# A minibinder for a helical surface of a YCII-related protein

The target is a YCII-related domain-containing protein from Actinomycetota, or possibly one domain of it.

Target sequence: MSKFIYIYNGPATPMDQFTEEQSAEVTAAWGAWMGKVGTAMVDGGAPFGARAAVSDDGSAAAPSELQGYTIVEAADLDAAKALADGLPFMSEGKGRFTLEIFELIDMGM

Starting binder, 81 residues: EKMTREEFREALLEIYKKYEGRPNSNIFFLFGFFAEIEENEKLRPYYSELARFIYKNVLNKEFSFEEIFEALWEYLEKLQQ

Modelled complex:
Amino acid sequence: MSKFIYIYNGPATPMDQFTEEQSAEVTAAWGAWMGKVGTAMVDGGAPFGARAAVSDDGSAAAPSELQGYTIVEAADLDAAKALADGLPFMSEGKGRFTLEIFELIDMGM
Amino acid sequence: EKMTREEFREALLEIYKKYEGRPNSNIFFLFGFFAEIEENEKLRPYYSELARFIYKNVLNKEFSFEEIFEALWEYLEKLQQ
Repeated sequence: MSKFIYIYNGPATPMDQFTEEQSAEVTAAWGAWMGKVGTAMVDGGAPFGARAAVSDDGSAAAPSELQGYTIVEAADLDAAKALADGLPFMSEGKGRFTLEIFELIDMGM
Repeated sequence: EKMTREEFREALLEIYKKYEGRPNSNIFFLFGFFAEIEENEKLRPYYSELARFIYKNVLNKEFSFEEIFEALWEYLEKLQQ
């Protein structure tokens, strides 16, 4: 088993403009997905807030359009991709949102 | 077809035992319940109502299994009438 980080790439969702009903629906959709992942969930994650970018030579930089993360356990990358089925971040289906999946290498410390 | 009290209790208990003893077991129980109401044919018709009930009344609260079972059953029983 290895850990994989899901990185949510795409435009920000203005959650502060949601009605209570919209917030309940979003919460339920994310909750349902997290429940299907079950014990493979290592860290349910968080949305990203304030952001900045700093270049190693001091030149101007802008932070990537990343919105949050989740960490799961899976046997391999293909299994990590399969666990992402039904992820609400990807529900629009119009190419505006990308899930990036990275293995977190166990350093054996 | 209606979910019986006994069927509902067994479904919830299965979820509860999966996360029993883990850190944050209450929130993981609620995640498991969201998945159950999405997938269970007897509960799916009440998905939106049950989800809103949890969002408004249960989310971010501490509870025992018996407390959450009774609250959810009481609400589901009304929905099925």

The site is a target helix running from Glu20 to Lys36, plus the following loop. It has glutamates at one end, a lysine at the other, and a middle rich in alanine and glycine.

All structures here, and every rise, fall or tie in binding, are computed rather than measured. Each variant carries mutations in the binder and is compared with the template, the best design so far.

## The middle of the helix and its flanks

The Y19F+F34A+Y47F variant loses predicted binding strength against the template. Binder Phe34 lies over target Ala28, Gly31 and Ala32, while binder Tyr19 and Tyr47 meet target Gly38 and Ala28, respectively. Losing the central ring is a plausible cause, but two hydroxyls go too, and the variant cannot be placed reliably.

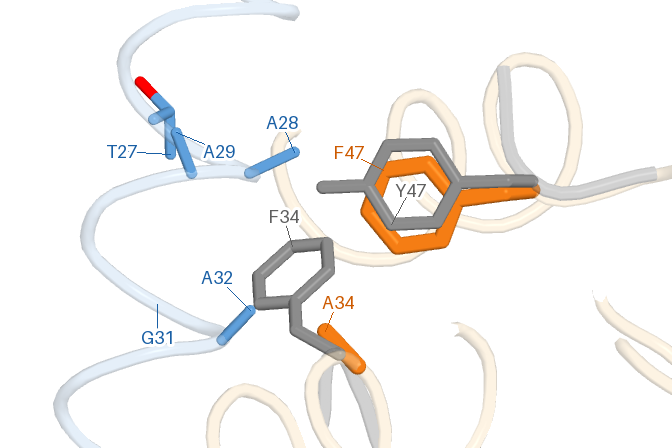
F34A and Y47F overlaid on the template's pose near target Ala28, Gly31 and Ala32, with old side chains gray, new ones orange and target residues blue. Only one of the repeated predictions is pictured each time, with dashes for its possible hydrogen bonds; some don't hold up in repeat predictions, and the text doesn't count them.

Against the template, R52H+Y55V likely loses on predicted binding. Binder Tyr55 spans target Glu20, Ser23, Ala24 and Thr27, whereas binder Arg52 only grazes target Glu21 and Ala24. Valine probably cannot cover the tyrosine's patch, though the new arrangement is uncertain.

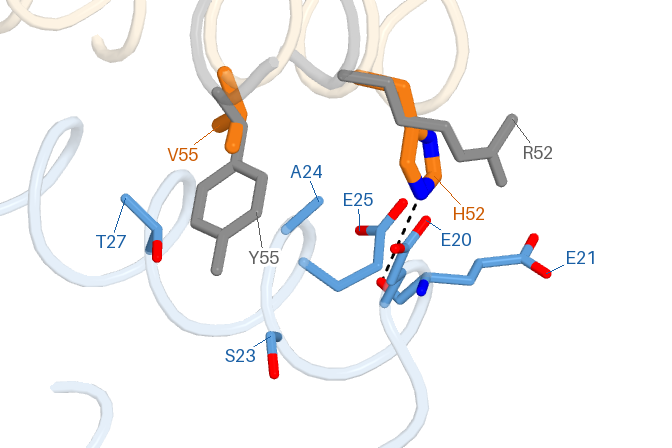
R52H and Y55V near target Glu20, Glu21, Ala24 and Thr27.

It seems that F34H+A35K+S48K is very unfavorable to modelled binding. Binder Ala35 fits against target Ala32 and Gly35, where lysine may lack room, and histidine makes binder position 34 more polar. Binder Ser48 has no regular partner to lose. No dependable pose emerges to separate these effects.

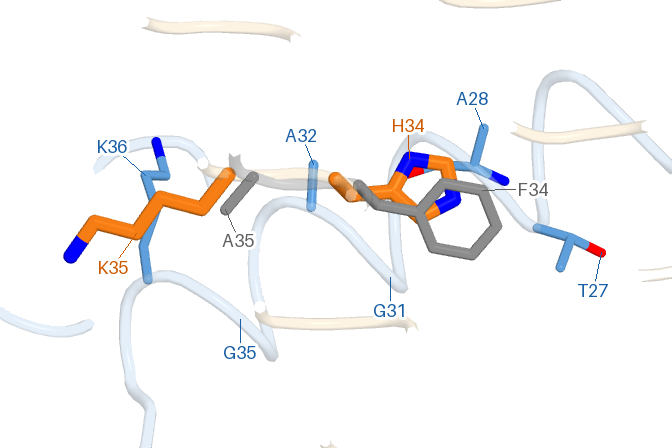
F34H and A35K overlaid on the template's pose near target Gly31, Ala32 and Gly35.

When R22M+F31Y+F34L is introduced, the predicted complex is far weaker. In the template, binder Arg22 touches target Thr39, and binder Phe31 covers target Gly31 and Met34. The variant's position is unresolved, but leucine at binder position 34 may match the shallow surface less well than a flat ring.

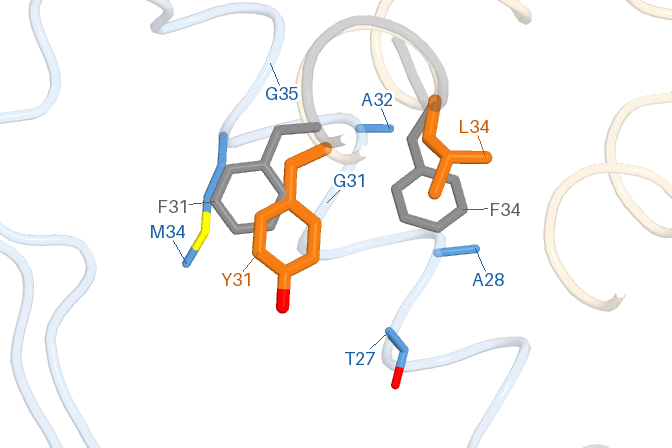
F31Y and F34L overlaid on the template's pose near target Ala28, Gly31 and Met34.

The computed binding call for R22Q+F31Y is a gain, and this variant becomes the template. Binder Tyr31 still covers target Gly31 and Met34, while binder Gln22 lets go of target Thr39. Elsewhere, binder Glu39 gains a salt bridge to target Lys36, and binder Arg52 settles against target Glu21. Neither mutation can take sole credit, but Tyr31 is evidently acceptable.

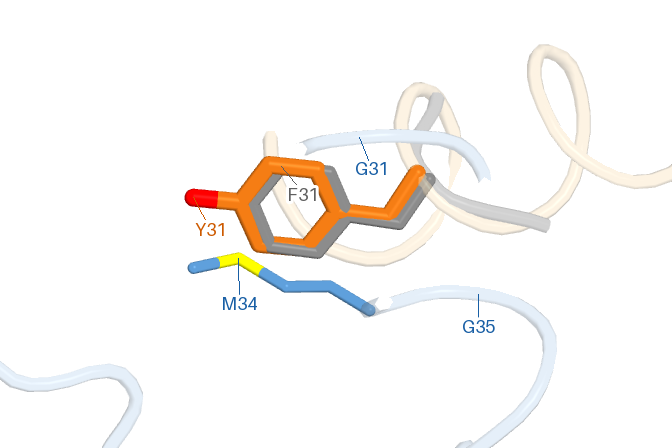
F31Y near target Gly31, Met34 and Gly35.

## The charged ends and the face between them

It would seem that E38P+E39D leaves predicted affinity lower. Both binder glutamates form salt bridges with target Lys36, and neither replacement maintains contact. Binder Tyr47 also leaves target Ala28. Proline removes a charge and may distort the binder's second helix, while aspartate has less reach.

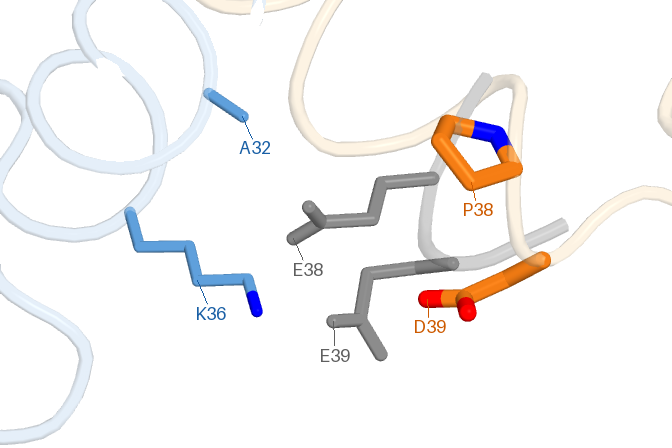
E38P and E39D near target Ala32 and Lys36.

The modelled interaction of Y31F+F34V loses a great deal of strength. No clear pose remains. The binder gives up its Tyr31 hydroxyl and its ring over target Ala28, Gly31 and Ala32. Valine, short and a poor helix former, is probably an inadequate substitute there.

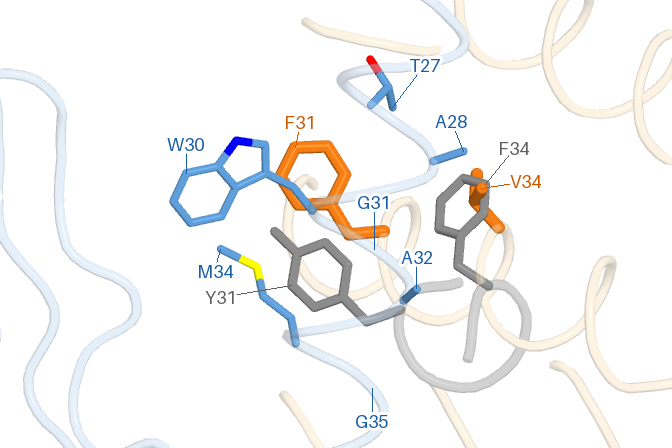
Y31F and F34V near target Ala28, Gly31, Ala32 and Met34.

Against the template, G32P+K56R is predicted to lose heavily on binding. Binder Gly32 just brushes target Gly35, and binder Lys56 rests against target Glu20. The variant has no trustworthy placement; a proline within the second helix is the likelier cause, since arginine preserves the charge.

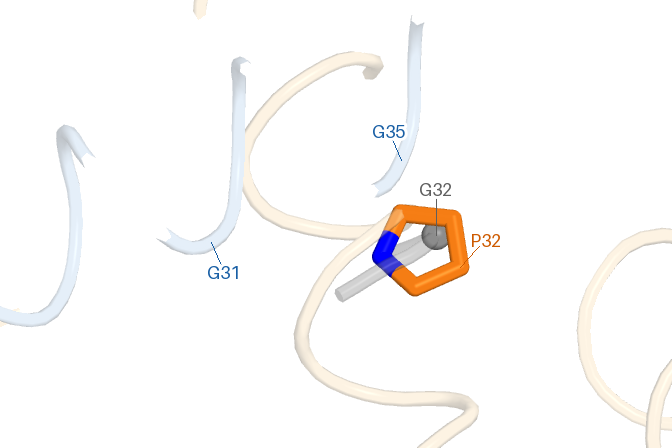
G32P near target Gly31 and Gly35.

Placed in the template, F34Y+S48K+K56R seems favorable to predicted binding, and all three mutations carry forward. Binder Tyr34 keeps the ring over target Ala28, Gly31 and Ala32. Binder Lys48 makes a salt bridge to target Glu25 that serine could not, while binder Arg56 touches target Glu20 more lightly than lysine did. The new charge pair may help, although its effect is not isolated.

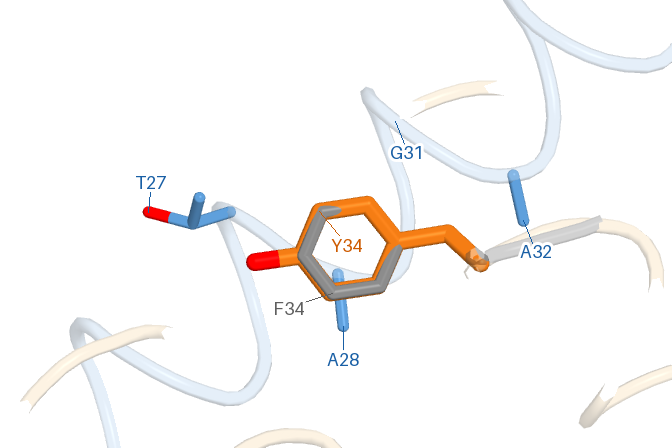
F34Y near target Ala28, Gly31 and Ala32.

## Around the target's alanines

With Y19F+Y34L+A51F introduced, the computed complex is much weaker. Binder Tyr19 skims target Gly35 and Gly38, and binder Ala51 skims target Ala24 and Ala28. Phenylalanine could crowd the latter gap, while leucine again removes the central ring. Without a settled pose, both explanations remain inferences.

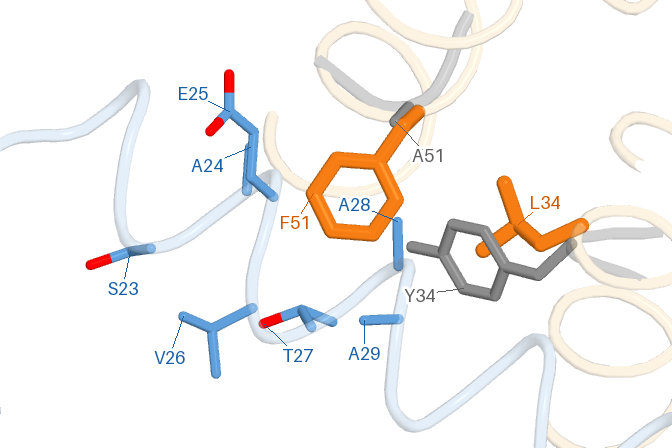
Y34L and A51F overlaid on the template's pose near target Ala24, Thr27 and Ala28.

For A11I+Y47E, the binding prediction is a gain, making this the new template. Binder position 11 has no lasting target contact before or after, and binder Glu47 gives up the tyrosine's light touch on target Ala28 and Ala29. Binder Glu38 now leans on target Ala32, but the contacts do not really explain the improvement.

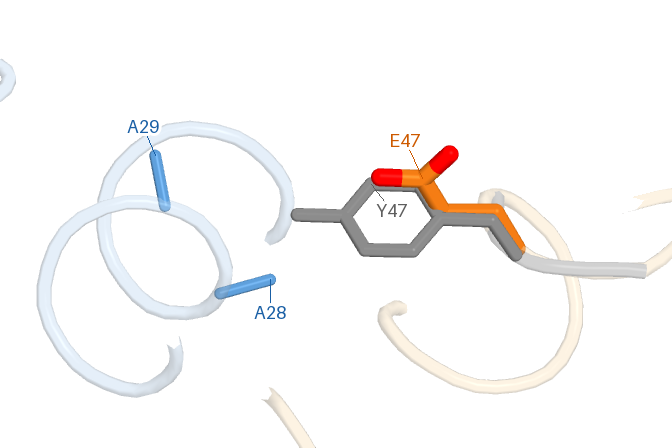
Y47E near target Ala28 and Ala29.

Y19F+Y34F+R56I would seem to leave expected affinity far lower. In this template, binder Arg56 forms a salt bridge with target Glu20, which isoleucine cannot replace. The binder also loses hydroxyls from Tyr19, near target Gly38, and from the central Tyr34. Any of these could matter, and the variant's docking is uncertain.

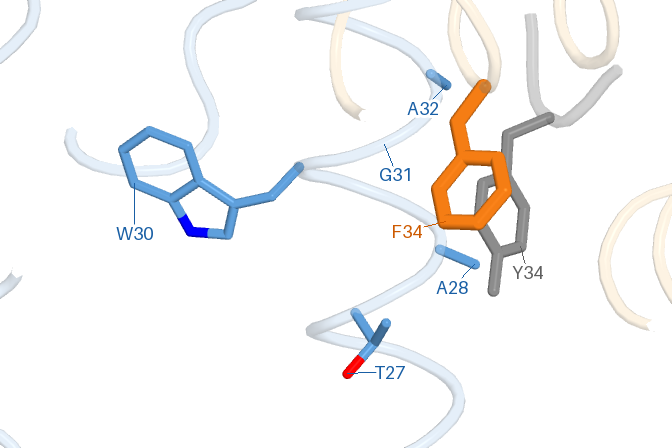
Y34F overlaid on the template's pose near target Ala28, Gly31 and Ala32.

## From target Lys36 back to the glutamates

The E38D+E39P interaction loses much of the template's predicted strength. Binder Glu38 contacts target Ala32 and pairs with target Lys36, which binder Glu39 now only grazes. No convincing pose survives. As with E38P+E39D, a shortened acid and a helical proline come together, so either could be responsible.

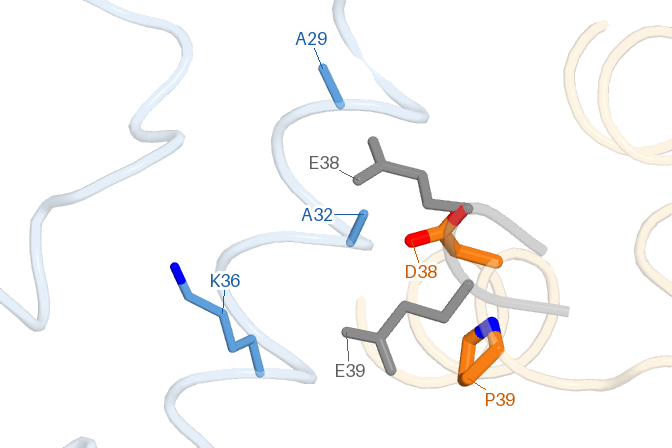
E38D and E39P near target Ala32 and Lys36.

Against the template, Y34R+Y55D likely loses by a wide margin on modelled binding. Together these binder tyrosines cover the target helix from Glu20 to Ala32. The variant cannot be positioned with confidence; charged replacements presumably sacrifice that packing, and aspartate may repel target Glu20.

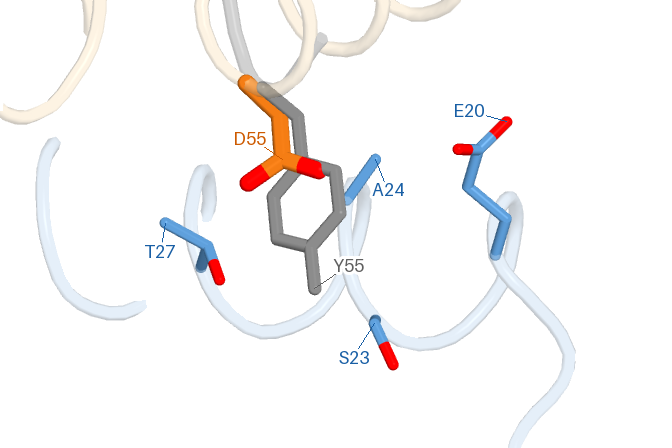
Y55D overlaid on the template's pose near target Glu20, Ser23, Ala24 and Thr27.

Y31F+Y34R+R52A appears strongly unfavorable to computed binding. It alters both binder rings over target Gly31 and removes binder Arg52's salt bridge to target Glu21, leaving no well-defined complex. Arginine again seems ill suited to the nonpolar middle, though it never comes alone.

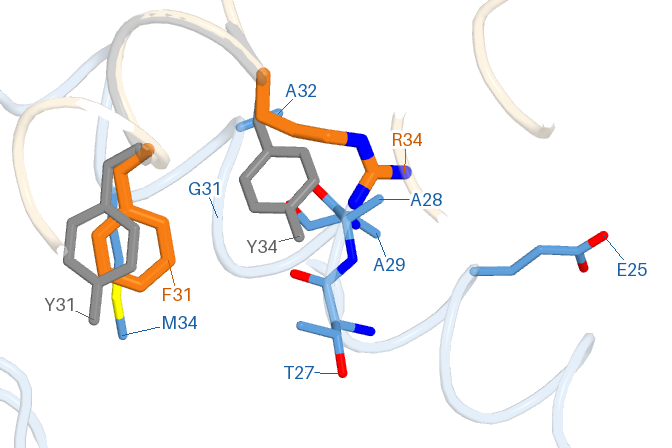
Y31F and Y34R overlaid on the template's pose near target Ala28, Gly31 and Met34.

When Y16E+E39D+R52V is introduced, the predicted complex is about as tight, and the template stays. Binder Val52 loses the salt bridge but nestles against target Glu21 and Ala24. Binder Asp39 pairs with target Lys36 and binder Lys48 closes on target Glu25, perhaps compensating. Binder position 16 remains out of steady contact.

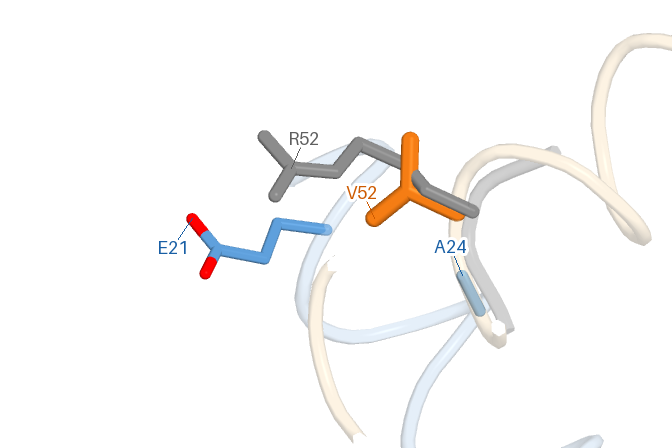
R52V near target Glu21 and Ala24.

## The binder's first helix and the contact face

The computed call for L12E+K18E+Q22F is a large loss of binding. None of these binder positions holds a target contact in the template, so direct contacts offer no explanation. Charging Leu12 might disturb the binder's own fold, but the variant gives no reliable complex to inspect.

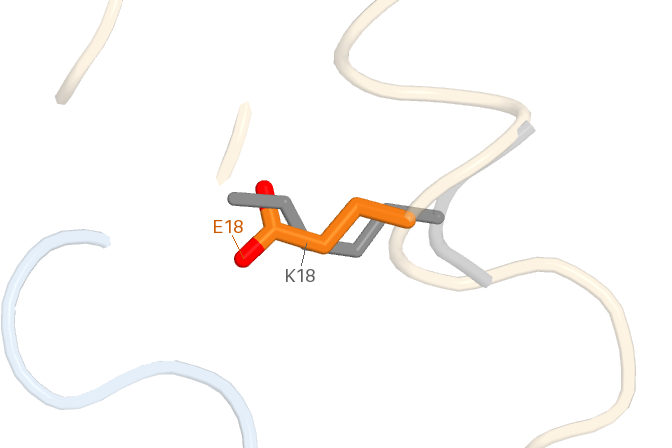
K18E overlaid on the template's pose, with no target residue close enough to draw.

It would seem that K48R+R52V leaves predicted affinity about where it was, so it is not adopted. Binder Val52 again trades a salt bridge for packing against target Glu21 and Ala24. Where binder Lys48 only brushed target Glu25, Arg48 bridges to both target Glu21 and Glu25, plausibly taking over the lost pairing.

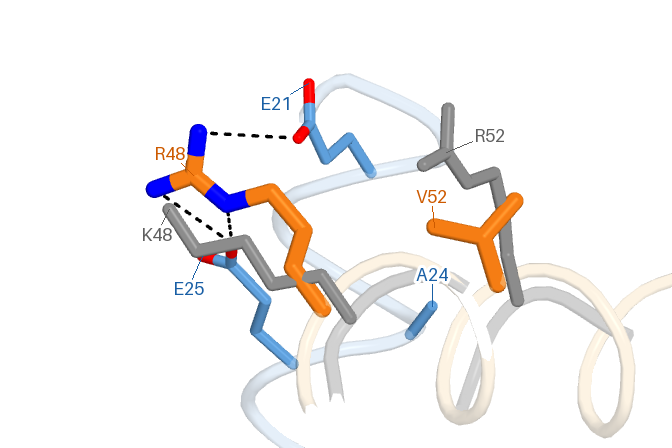
K48R and R52V near target Glu21, Ala24 and Glu25.

The Y19F+Y34F interaction is predicted to lose strength sharply. The binder sheds only two hydroxyls, one by target Gly38 and one on the central ring, yet its pose becomes uncertain. The earlier loss with this pair therefore need not depend on R56I. The contacts do not reveal which hydroxyl matters, or why.

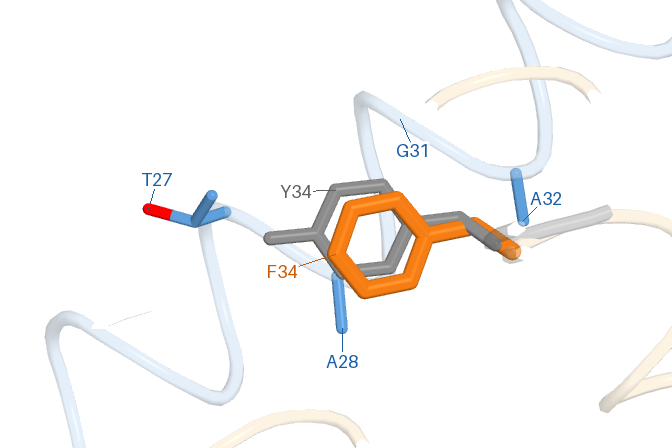
Y34F near target Thr27, Ala28, Gly31 and Ala32.

## The interface as a whole

The best design carries A11I+R22Q+F31Y+F34Y+Y47E+S48K+K56R. It is predicted to bind far better than the start, with a confidently modelled interface.

Final sequence: EKMTREEFREILLEIYKKYEGQPNSNIFFLYGFYAEIEENEKLRPYEKELARFIYRNVLNKEFSFEEIFEALWEYLEKLQQ

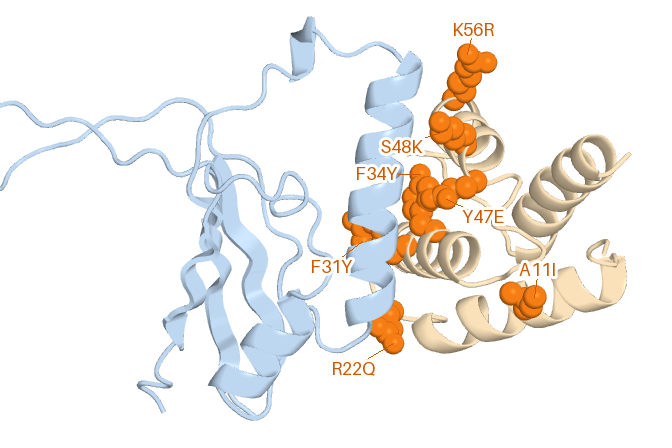
The final complex, with the target pale blue, the binder pale orange and side chains changed from the start as orange spheres.

The predictions favor aromatic rings laid over the target helix's small residues. Binder Tyr31 covers target Gly31 and Met34; binder Tyr34 covers target Ala28, Gly31 and Ala32; and binder Tyr55 covers target Glu20, Ser23, Ala24 and Thr27. The small binder Ala35 fits the close approach to target Ala32 and Gly35.

They also favor complementary charges at both ends: binder Glu38 against target Lys36, and binder Arg52 and Arg56 against target Glu21 and Glu20, respectively. Binder position 52 has some latitude, since valine ties when a salt bridge forms elsewhere.

The changes to avoid, all inferred from combined mutations, are prolines in the binder's second helix, small, aliphatic or charged replacements for its rings at 34 and 55, and bulk at its positions 35 and 51. The predictions also favor keeping binder Tyr19 and Tyr34 over changing both to phenylalanine.